Target: UDP-3-O-(3-hydroxymyristoyl)glucosamine N-acyltransferase from Helicobacter, sequence: MGENVKIIEPCNLYECYLGDNVFVGPFVEIQRGVKIGAKSRIQSHSFLCELVNIGESCFIGHGVMFINDLFTEGKPANGDFTKYKETKIGNRVSIGSNATILPVEICDDVVIGAGSVVTKNITKKGIYAGNPARFIREI

Starting binder, a nanobody numbered sequentially along its chain: EVQLVESGGGLVQTGDSLRLSCAASGSDLSTALMAWFRQAPGKQRELVARVSFSGYPRYADFAKVRFTISRDTAKQTVYLQMSSLRPEDTAVYYCAVKKGDDVYWGQGTQVTVSS

Here is the predicted structure of the unmutated complex.
């Protein structure tokens, strides 16, 4: 755990890695091996599944849900190493409340609108929204 | 074009220790999930341990106490330290790397534990 980390209980943190100056709001669950970069803020009721890597200076809004199992064969992976997928969030990414993030890579300097469902990698900085999330405009 | 090369296998006696290595090349695997599997004669390939990009390990029940998985991100290498080996650990051990939808397998390294 880094320096000056602030954690508002109750929350469930399971062997995750928190950088310096990270904030974790109440009712957050962060699963094992998740990495959160320095100065990032995780707002209340968010769920960060295994295999999620969050960059520096990110803002994860309230009730944001990350996914690592897409039910590729019509059923849960149930521990099958070959079925889980990782998520990488770049630096200075802001994710609006109630967004759902499928296993993707998101580059630096992206805003995800509230309630969006991100289903594909994002390689161009800017604002994205909707279900499925689509590019809206540059910042 | 990811290539995986396992090493460190061999013939050892019950109670011995052995360290397996798997070097990966051909792509940036800093965010990949890395794992060791094993396959004994006449049995299905089974997970031994896996390690995430952050270095967090998970183990099969039989491996929890006696085996340790680790990785060196700079060398793109995953290790399996095996202790207190038993004849039941005799198998071909396979390195695996998963990046996105792609799973890459090594050719395997034989571990034989004699009584």
């Amino acid at each position: 755990m880094g320096e000056n980390v602030k954690i508002i209980e109750p929350c469930n943190l399971y062997e995750c890695y928190l950088g310096d100056n990270v904030f974790v709001g109440p009712f957050v669950e962060i699963q094992r091996g998740v990495k959160i970069g320095a100065k990032s803020r995780i707002q209340s009721h968010s769920f960060l599944c295994e295999l999620v890597n969050i960059g520096e200076s990110c803002f994860i809004g309230h009730g944001v849900m990350f996914i690592n199992d897409l039910f590729t064969e019509g059923k849960p992976a149930n521990g099958d190493f070959t079925k889980y997928k990782e998520t990488k969030i770049g630096n200075r990414v802001s994710i609006g409340s109630n967004a759902t993030i499928l296993p993707v890579e998101i580059c630096d300097d992206v805003v995800i609108g509230a309630g969006s469902v991100v289903t594909k990698n994002i390689t161009k900085k800017g604002i994205y929204a909707g279900n499925p999330a689509r590019f809206i405009r540059e910042i | 074009e990811v290539q995986l090369v396992e090493s460190g296998g061999g013939l050892v006696q019950t109670g011995d220790s052995l360290r397996l290595s798997c070097a990966a090349s051909g792509s940036d695997l800093s965010t990949a999930l890395m794992a060791w599997f094993r396959q004994a004669p006449g049995k299905q390939r089974e997970l031994v341990a896996r390690v995430s990009f952050s270095g967090y390990p998970r183990y099969a029940d039989f491996a929890k106490v006696r085996f340790t998985i680790s990785r060196d991100t700079a060398k793109q290498t995953v290790y399996l330290q095996m202790s207190s080996l038993r004849p039941e650990d005799t198998a071909v051990y396979y390195c695996a790397v998963k990046k996105g939808d792609d799973v890459y397998w090594g050719q395997g390294t034989q571990v034989t534990v004699s009584s």

Every structure and every binding call below was computed, not measured at the bench.

## Step 1: L33K + D101Q

If L33K + D101Q were engineered into this binder, the target was predicted to find it a far looser partner. In the starting design, L33 in CDR1 lay against the target's F81, while D101 in CDR3 formed a salt bridge with the target's K85. With both edits in place, the model settled on no trustworthy arrangement, so the new contacts are unknown. A likely reason is that lysine put a charge where a greasy side chain had met an aromatic ring, though the pair cannot be separated. The starting design remained the best design so far.

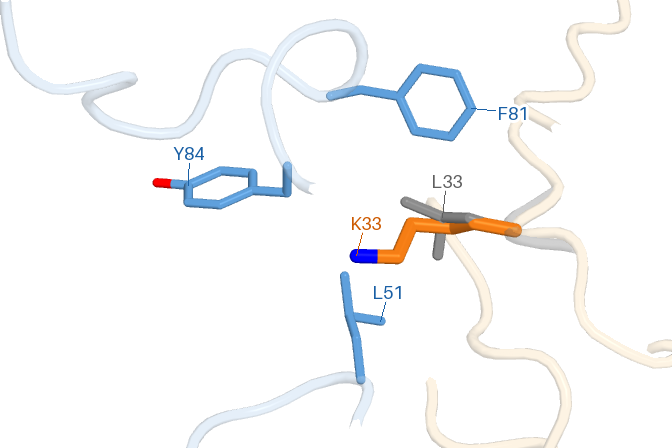
L33K, laid onto the earlier design's pose, with the old side chain in gray, the new one in orange and the target's L51, F81 and Y84 in blue. Dashes in these pictures mark polar contacts in a single prediction; the text follows the consensus of the predictions, so the two can differ.

## Step 2: S52G + K98L

With S52G + K98L, the binder was expected to bind the target much less avidly. S52 in CDR2 had only grazed the target's G33 and L51. K98 in CDR3 did more: it lay along F81, T82, K83 and Y84 of the target, and its side chain hydrogen-bonded to the backbone of T82. No reliable pose emerged for the double variant. Leucine cannot make a side-chain hydrogen bond, which may have contributed, but S52G was not tested apart from it. The starting design was kept.

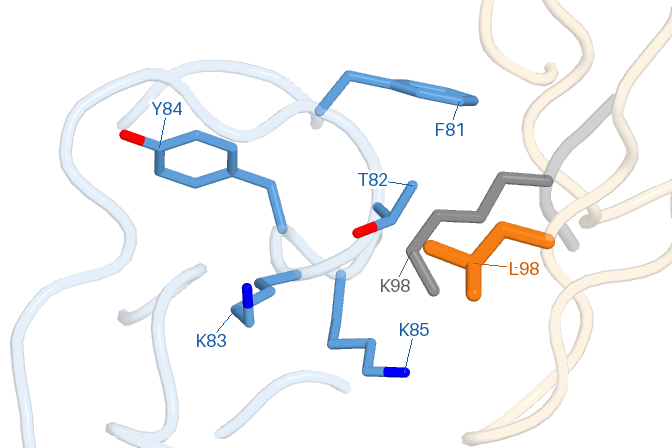
K98L, shown with the target's F81, T82, K83, Y84 and K85.

## Step 3: T31R

Carrying T31R, the binder was predicted to bind worse than the best design so far. T31 sits in CDR1, where it rested against the target's K88. The arginine version gave no dependable pose, so where its side chain would go is unclear. This edit was made alone, so the predicted loss belongs to it. The probable problem is charge: arginine and K88 are both positive, and like charges repel. The starting design still stood.

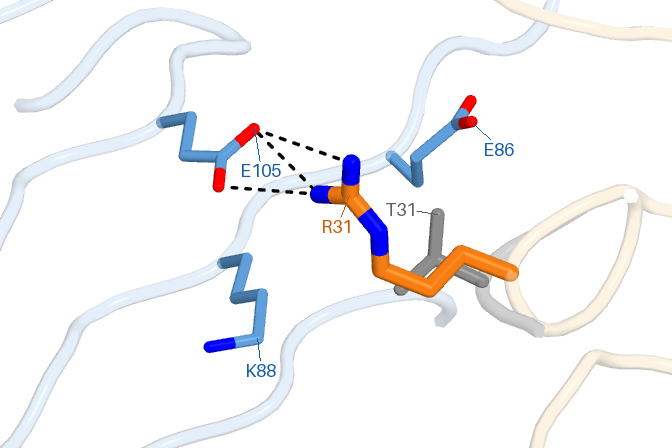
T31R, shown with the target's E86, K88 and E105.

## Step 4: F53T

If F53T were engineered into this binder, the target was predicted to find it a more or less unchanged partner. F53 in CDR2 had packed against the target's L51, V52 and N53. T53 gave up that packing and hydrogen-bonded to the target's N53 and E86 instead. Elsewhere, Y56 lost its hydrogen bond to the target's R32, and G100 lost the one its backbone had made to E86. The new polar contacts perhaps offset what was lost. With no predicted gain, F53 was retained.

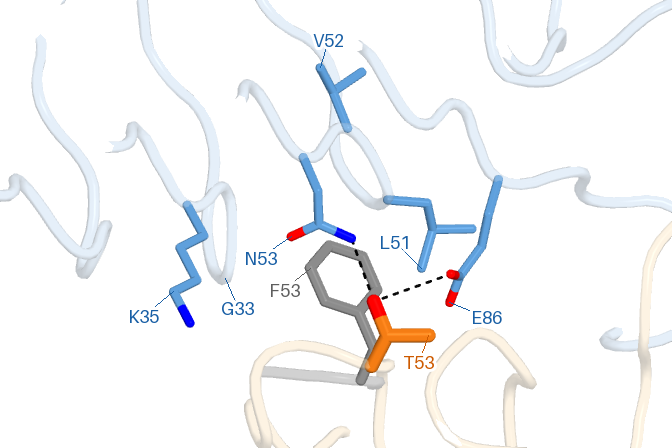
F53T, shown with the target's G33, K35, L51, V52, N53 and E86.

## Step 5: Y56I

With Y56I, the binder was expected to bind the target less avidly. Y56 in CDR2 had packed against the target's E15, R32 and G33 and hydrogen-bonded to R32. The isoleucine variant had no pose worth trusting. Isoleucine is greasy but has neither a ring nor a hydroxyl, so it could not have replaced the hydrogen bond, a plausible cause of the loss. Because this was a single edit, the predicted drop is its own. Y56 stayed in the best design so far.

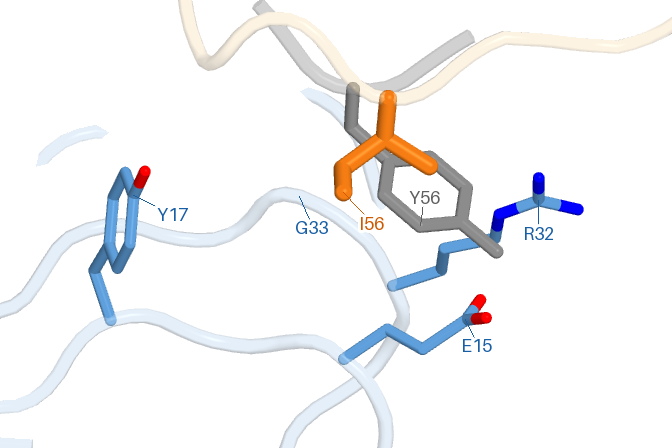
Y56I, shown with the target's E15, Y17, R32 and G33.

## Step 6: K99D

Carrying K99D, the binder was predicted to bind far worse than the best design so far. K99, in CDR3, had made only slight contact with the target's E86. The aspartate variant yielded no confident arrangement. Here the edit reversed a charge, and a negative side chain near the negative E86 would probably be repelled. A residue with few contacts can still matter if its replacement is badly matched to its neighbor. The starting design was carried on.

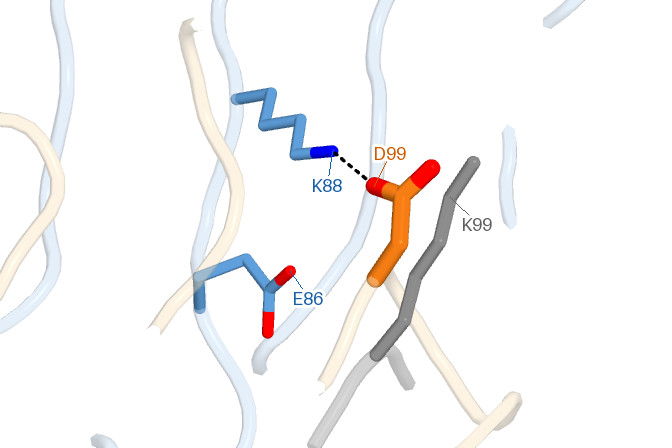
K99D, shown with the target's E86 and K88.

## Step 7: A35Y + S52T

If A35Y + S52T were engineered into this binder, the target was predicted to find it a tighter partner. A35 in CDR1 had packed on the target's F81; Y35 touched F81 and T82 only lightly. In CDR2, T52 packed on the target's L51, which S52 had merely grazed. The surroundings shifted too: L33 moved from F81 to L51, F37 and K98 left F81, and L47 and R58 took up packing there. The larger side chains may have prompted this rearrangement, but neither edit can claim the gain. Both were carried forward in a new best design so far.

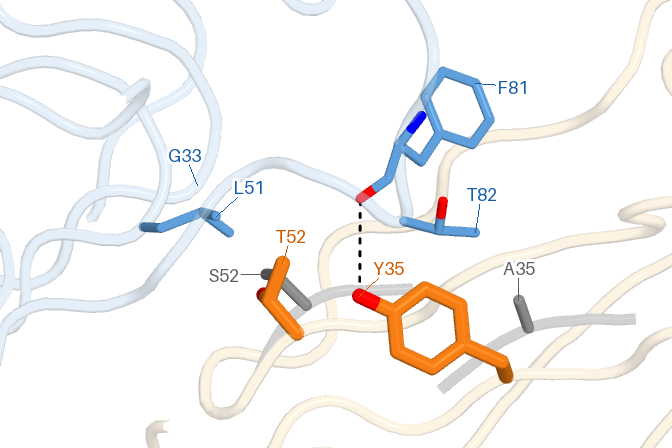
A35Y and S52T, shown with the target's G33, L51, F81 and T82.

## Step 8: Y56F + D101T

With Y56F + D101T, the binder was expected to bind the target less avidly. In this pose, Y56 hydrogen-bonded to the target's E15 and packed on E15, R32 and G33. F56 kept the packing but lost the hydrogen bond. In CDR3, D101 had formed a salt bridge with the target's K85; T101 made no lasting contact, and the binder's K98 now sat near K85, positive beside positive. Two polar interactions were lost together, which probably explains the drop without showing which mattered more. Neither edit was kept.

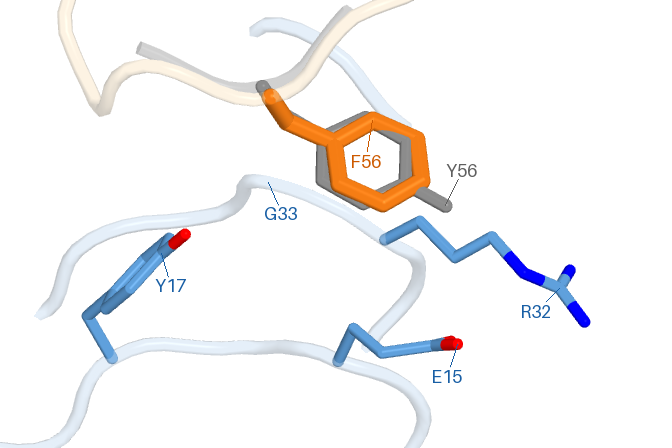
Y56F, shown with the target's E15, Y17, R32 and G33.

## Step 9: T31N

Carrying T31N, the binder was predicted to bind better than the best design so far. T31 in CDR1 had packed on the target's K88. N31 kept that contact and added a hydrogen bond to the target's N53. Nearby, L33 gained packing on E86, and R58 was no longer close to the like-charged R32. Asparagine is polar but uncharged, so it could probably add a hydrogen bond without the repulsion suspected for arginine here. The edit was made alone, and it joined the best design so far.

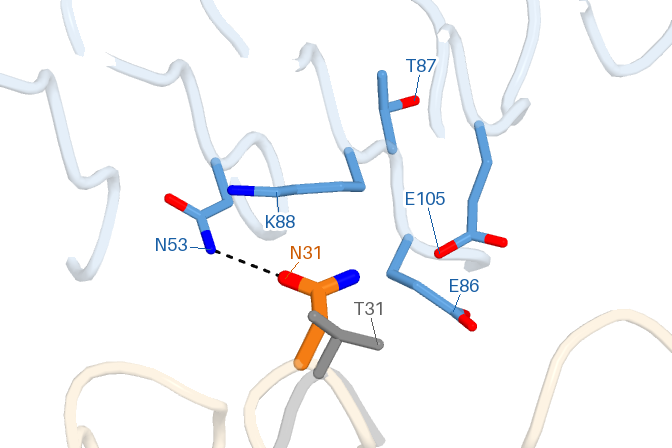
T31N, shown with the target's N53, E86, T87, K88 and E105.

## Step 10: Y35A + R58E

If Y35A + R58E were engineered into this binder, the target was predicted to find it a far looser partner. Y35 in CDR1 had packed on the target's T82; A35 returned to F81, and L47 lost its packing on both residues. R58 in CDR2 had formed a salt bridge with the target's E50 and packed on F81. E58 instead faced E50 with the same negative charge, a likely source of repulsion. Y35A may also have contributed. The best design so far kept Y35 and R58.

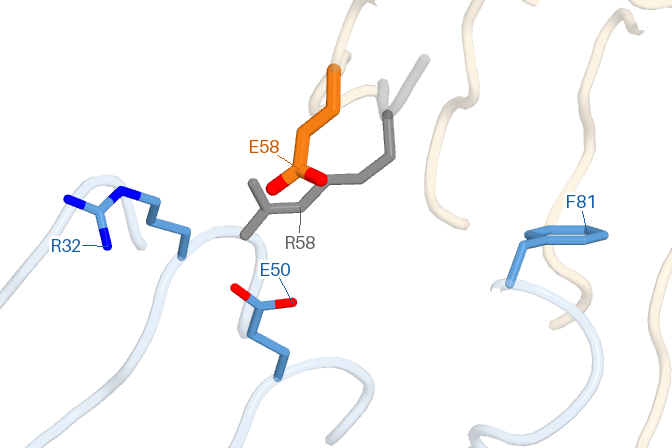
R58E, shown with the target's R32, E50 and F81.

## Step 11: T52S + Y59N

With T52S + Y59N, the binder was expected to bind the target more avidly. Both positions are in CDR2. S52, the residue originally found there, only grazed the target's G33 and L51, giving up the packing T52 had made on L51. N59 touched F81 as lightly as Y59 had. Elsewhere, R50 gained packing on L51, while R58 again came near the like-charged R32. These contacts do not clearly explain the improvement, and the two edits were not separated. Both entered the best design so far.

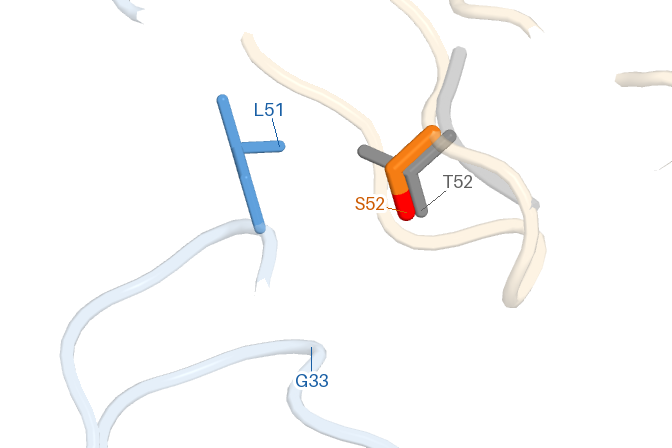
T52S, shown with the target's G33 and L51.

## Step 12: N31Y + S54V

Carrying N31Y + S54V, the binder was predicted to bind far worse than the best design so far. Y31 still packed on the target's K88 but lost the hydrogen bond to N53. In CDR2, S54 had packed on the target's Y17 and hydrogen-bonded to the backbone of G33; V54 packed on K35 instead. F53 also shifted, leaving L51 and V52 and gaining E86. Valine's side chain cannot hydrogen-bond, so lost polar contacts at both positions may account for the result. N31 and S54 stayed.

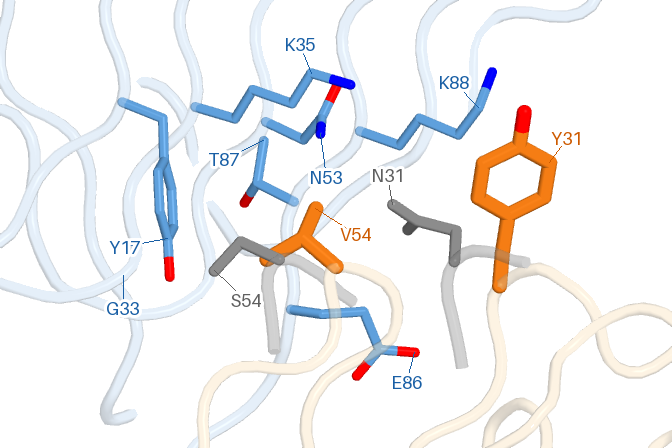
N31Y and S54V, shown with the target's Y17, G33, K35, N53, E86, T87 and K88.

## Step 13: F53I + R58L

If F53I + R58L were engineered into this binder, the target was predicted to find it a far looser partner. F53 had packed on the target's L51, V52 and N53, and R58 had paired with E50 while packing on F81. The double variant gave no pose that could be relied on. Leucine carries no charge, so it could not have kept the salt bridge to E50, a reasonable suspect, though F53I may share the blame. The best design so far was unchanged.

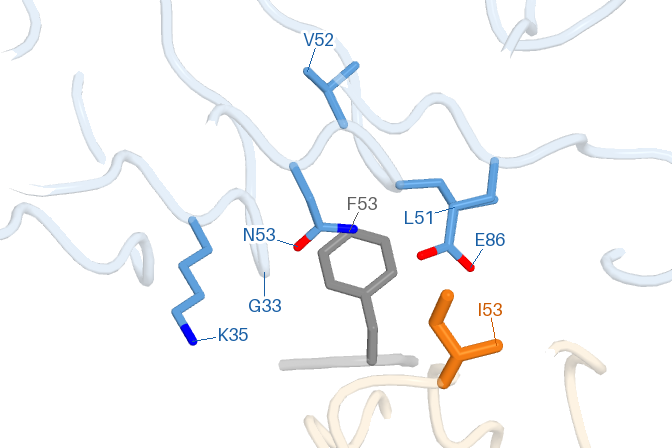
F53I, shown with the target's G33, K35, L51, V52, N53 and E86.

## Step 14: Y56F + G100N

With Y56F + G100N, the binder was expected to bind the target less avidly. F56 kept its packing on the target's E15, R32 and G33 but lost the hydrogen bond Y56 had made to E15. In CDR3, N100 preserved the backbone hydrogen bond that G100 had made to the target's E86. The missing tyrosine hydroxyl is therefore the likelier cause, although an effect of G100N cannot be excluded. Y56 and G100 were both retained.

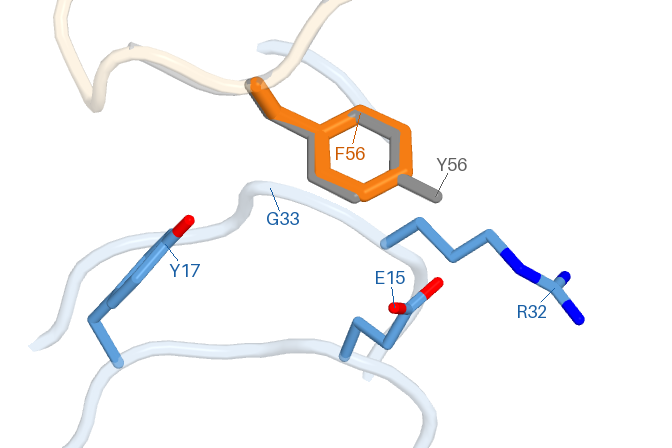
Y56F, shown with the target's E15, Y17, R32 and G33.

## Step 15: Y35A + R58Y

Carrying Y35A + R58Y, the binder was predicted to bind far worse than the best design so far. A35 packed on the target's F81 rather than T82, and L47 again lost its packing on both. R58 had paired with E50 and packed on F81, despite lying near the like-charged R32; Y58 held no steady contact with the target. Tyrosine has no positive charge to offer E50, which probably hurt, but Y35A came with it. Neither edit was adopted.

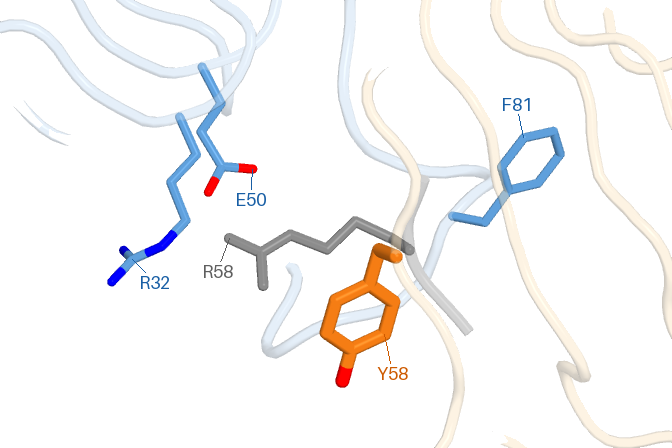
R58Y, shown with the target's R32, E50 and F81.

## What this target wants from a binder

The overall best was the design reached at step 11, which differs from the start by T31N, A35Y and Y59N and was predicted to bind far better.

Best design, full sequence: EVQLVESGGGLVQTGDSLRLSCAASGSDLSNALMYWFRQAPGKQRELVARVSFSGYPRNADFAKVRFTISRDTAKQTVYLQMSSLRPEDTAVYYCAVKKGDDVYWGQGTQVTVSS

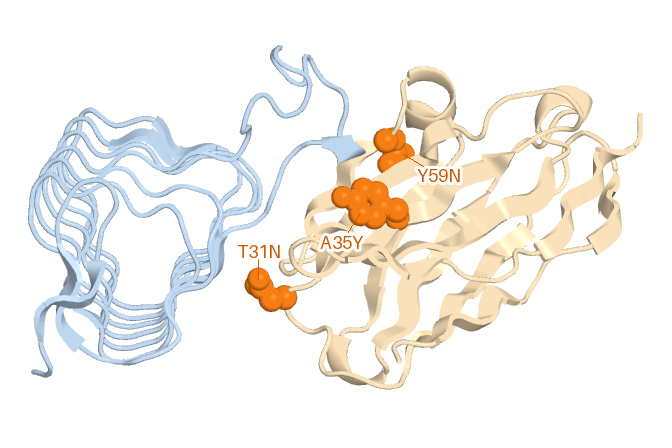
The whole complex, with the target in pale blue, the binder in pale orange and the side chains that differ from the start as orange spheres.

The predictions favor matching charge first. Arginine at 58 suits the target's E50; glutamate, leucine and tyrosine there all lost, though always alongside another edit. Aspartate at 101 suits K85, with the same caveat. Avoid a negative charge at 99, near E86, and arginine at 31, near K88; both failed alone.

Next come polar contacts. Position 31 favors asparagine, which can reach N53. Position 56 favors tyrosine, which combines packing with a hydrogen bond: isoleucine lost alone, and phenylalanine lost twice in company. Serine at 54 and lysine at 98 also look worth keeping, though their replacements were tested only in pairs.

Around F81 and T82, the predictions favor leucine at 33 and tyrosine at 35, but neither was isolated. Position 53 is more tolerant, since threonine roughly matched phenylalanine. The benefit of asparagine at 59 remains unexplained.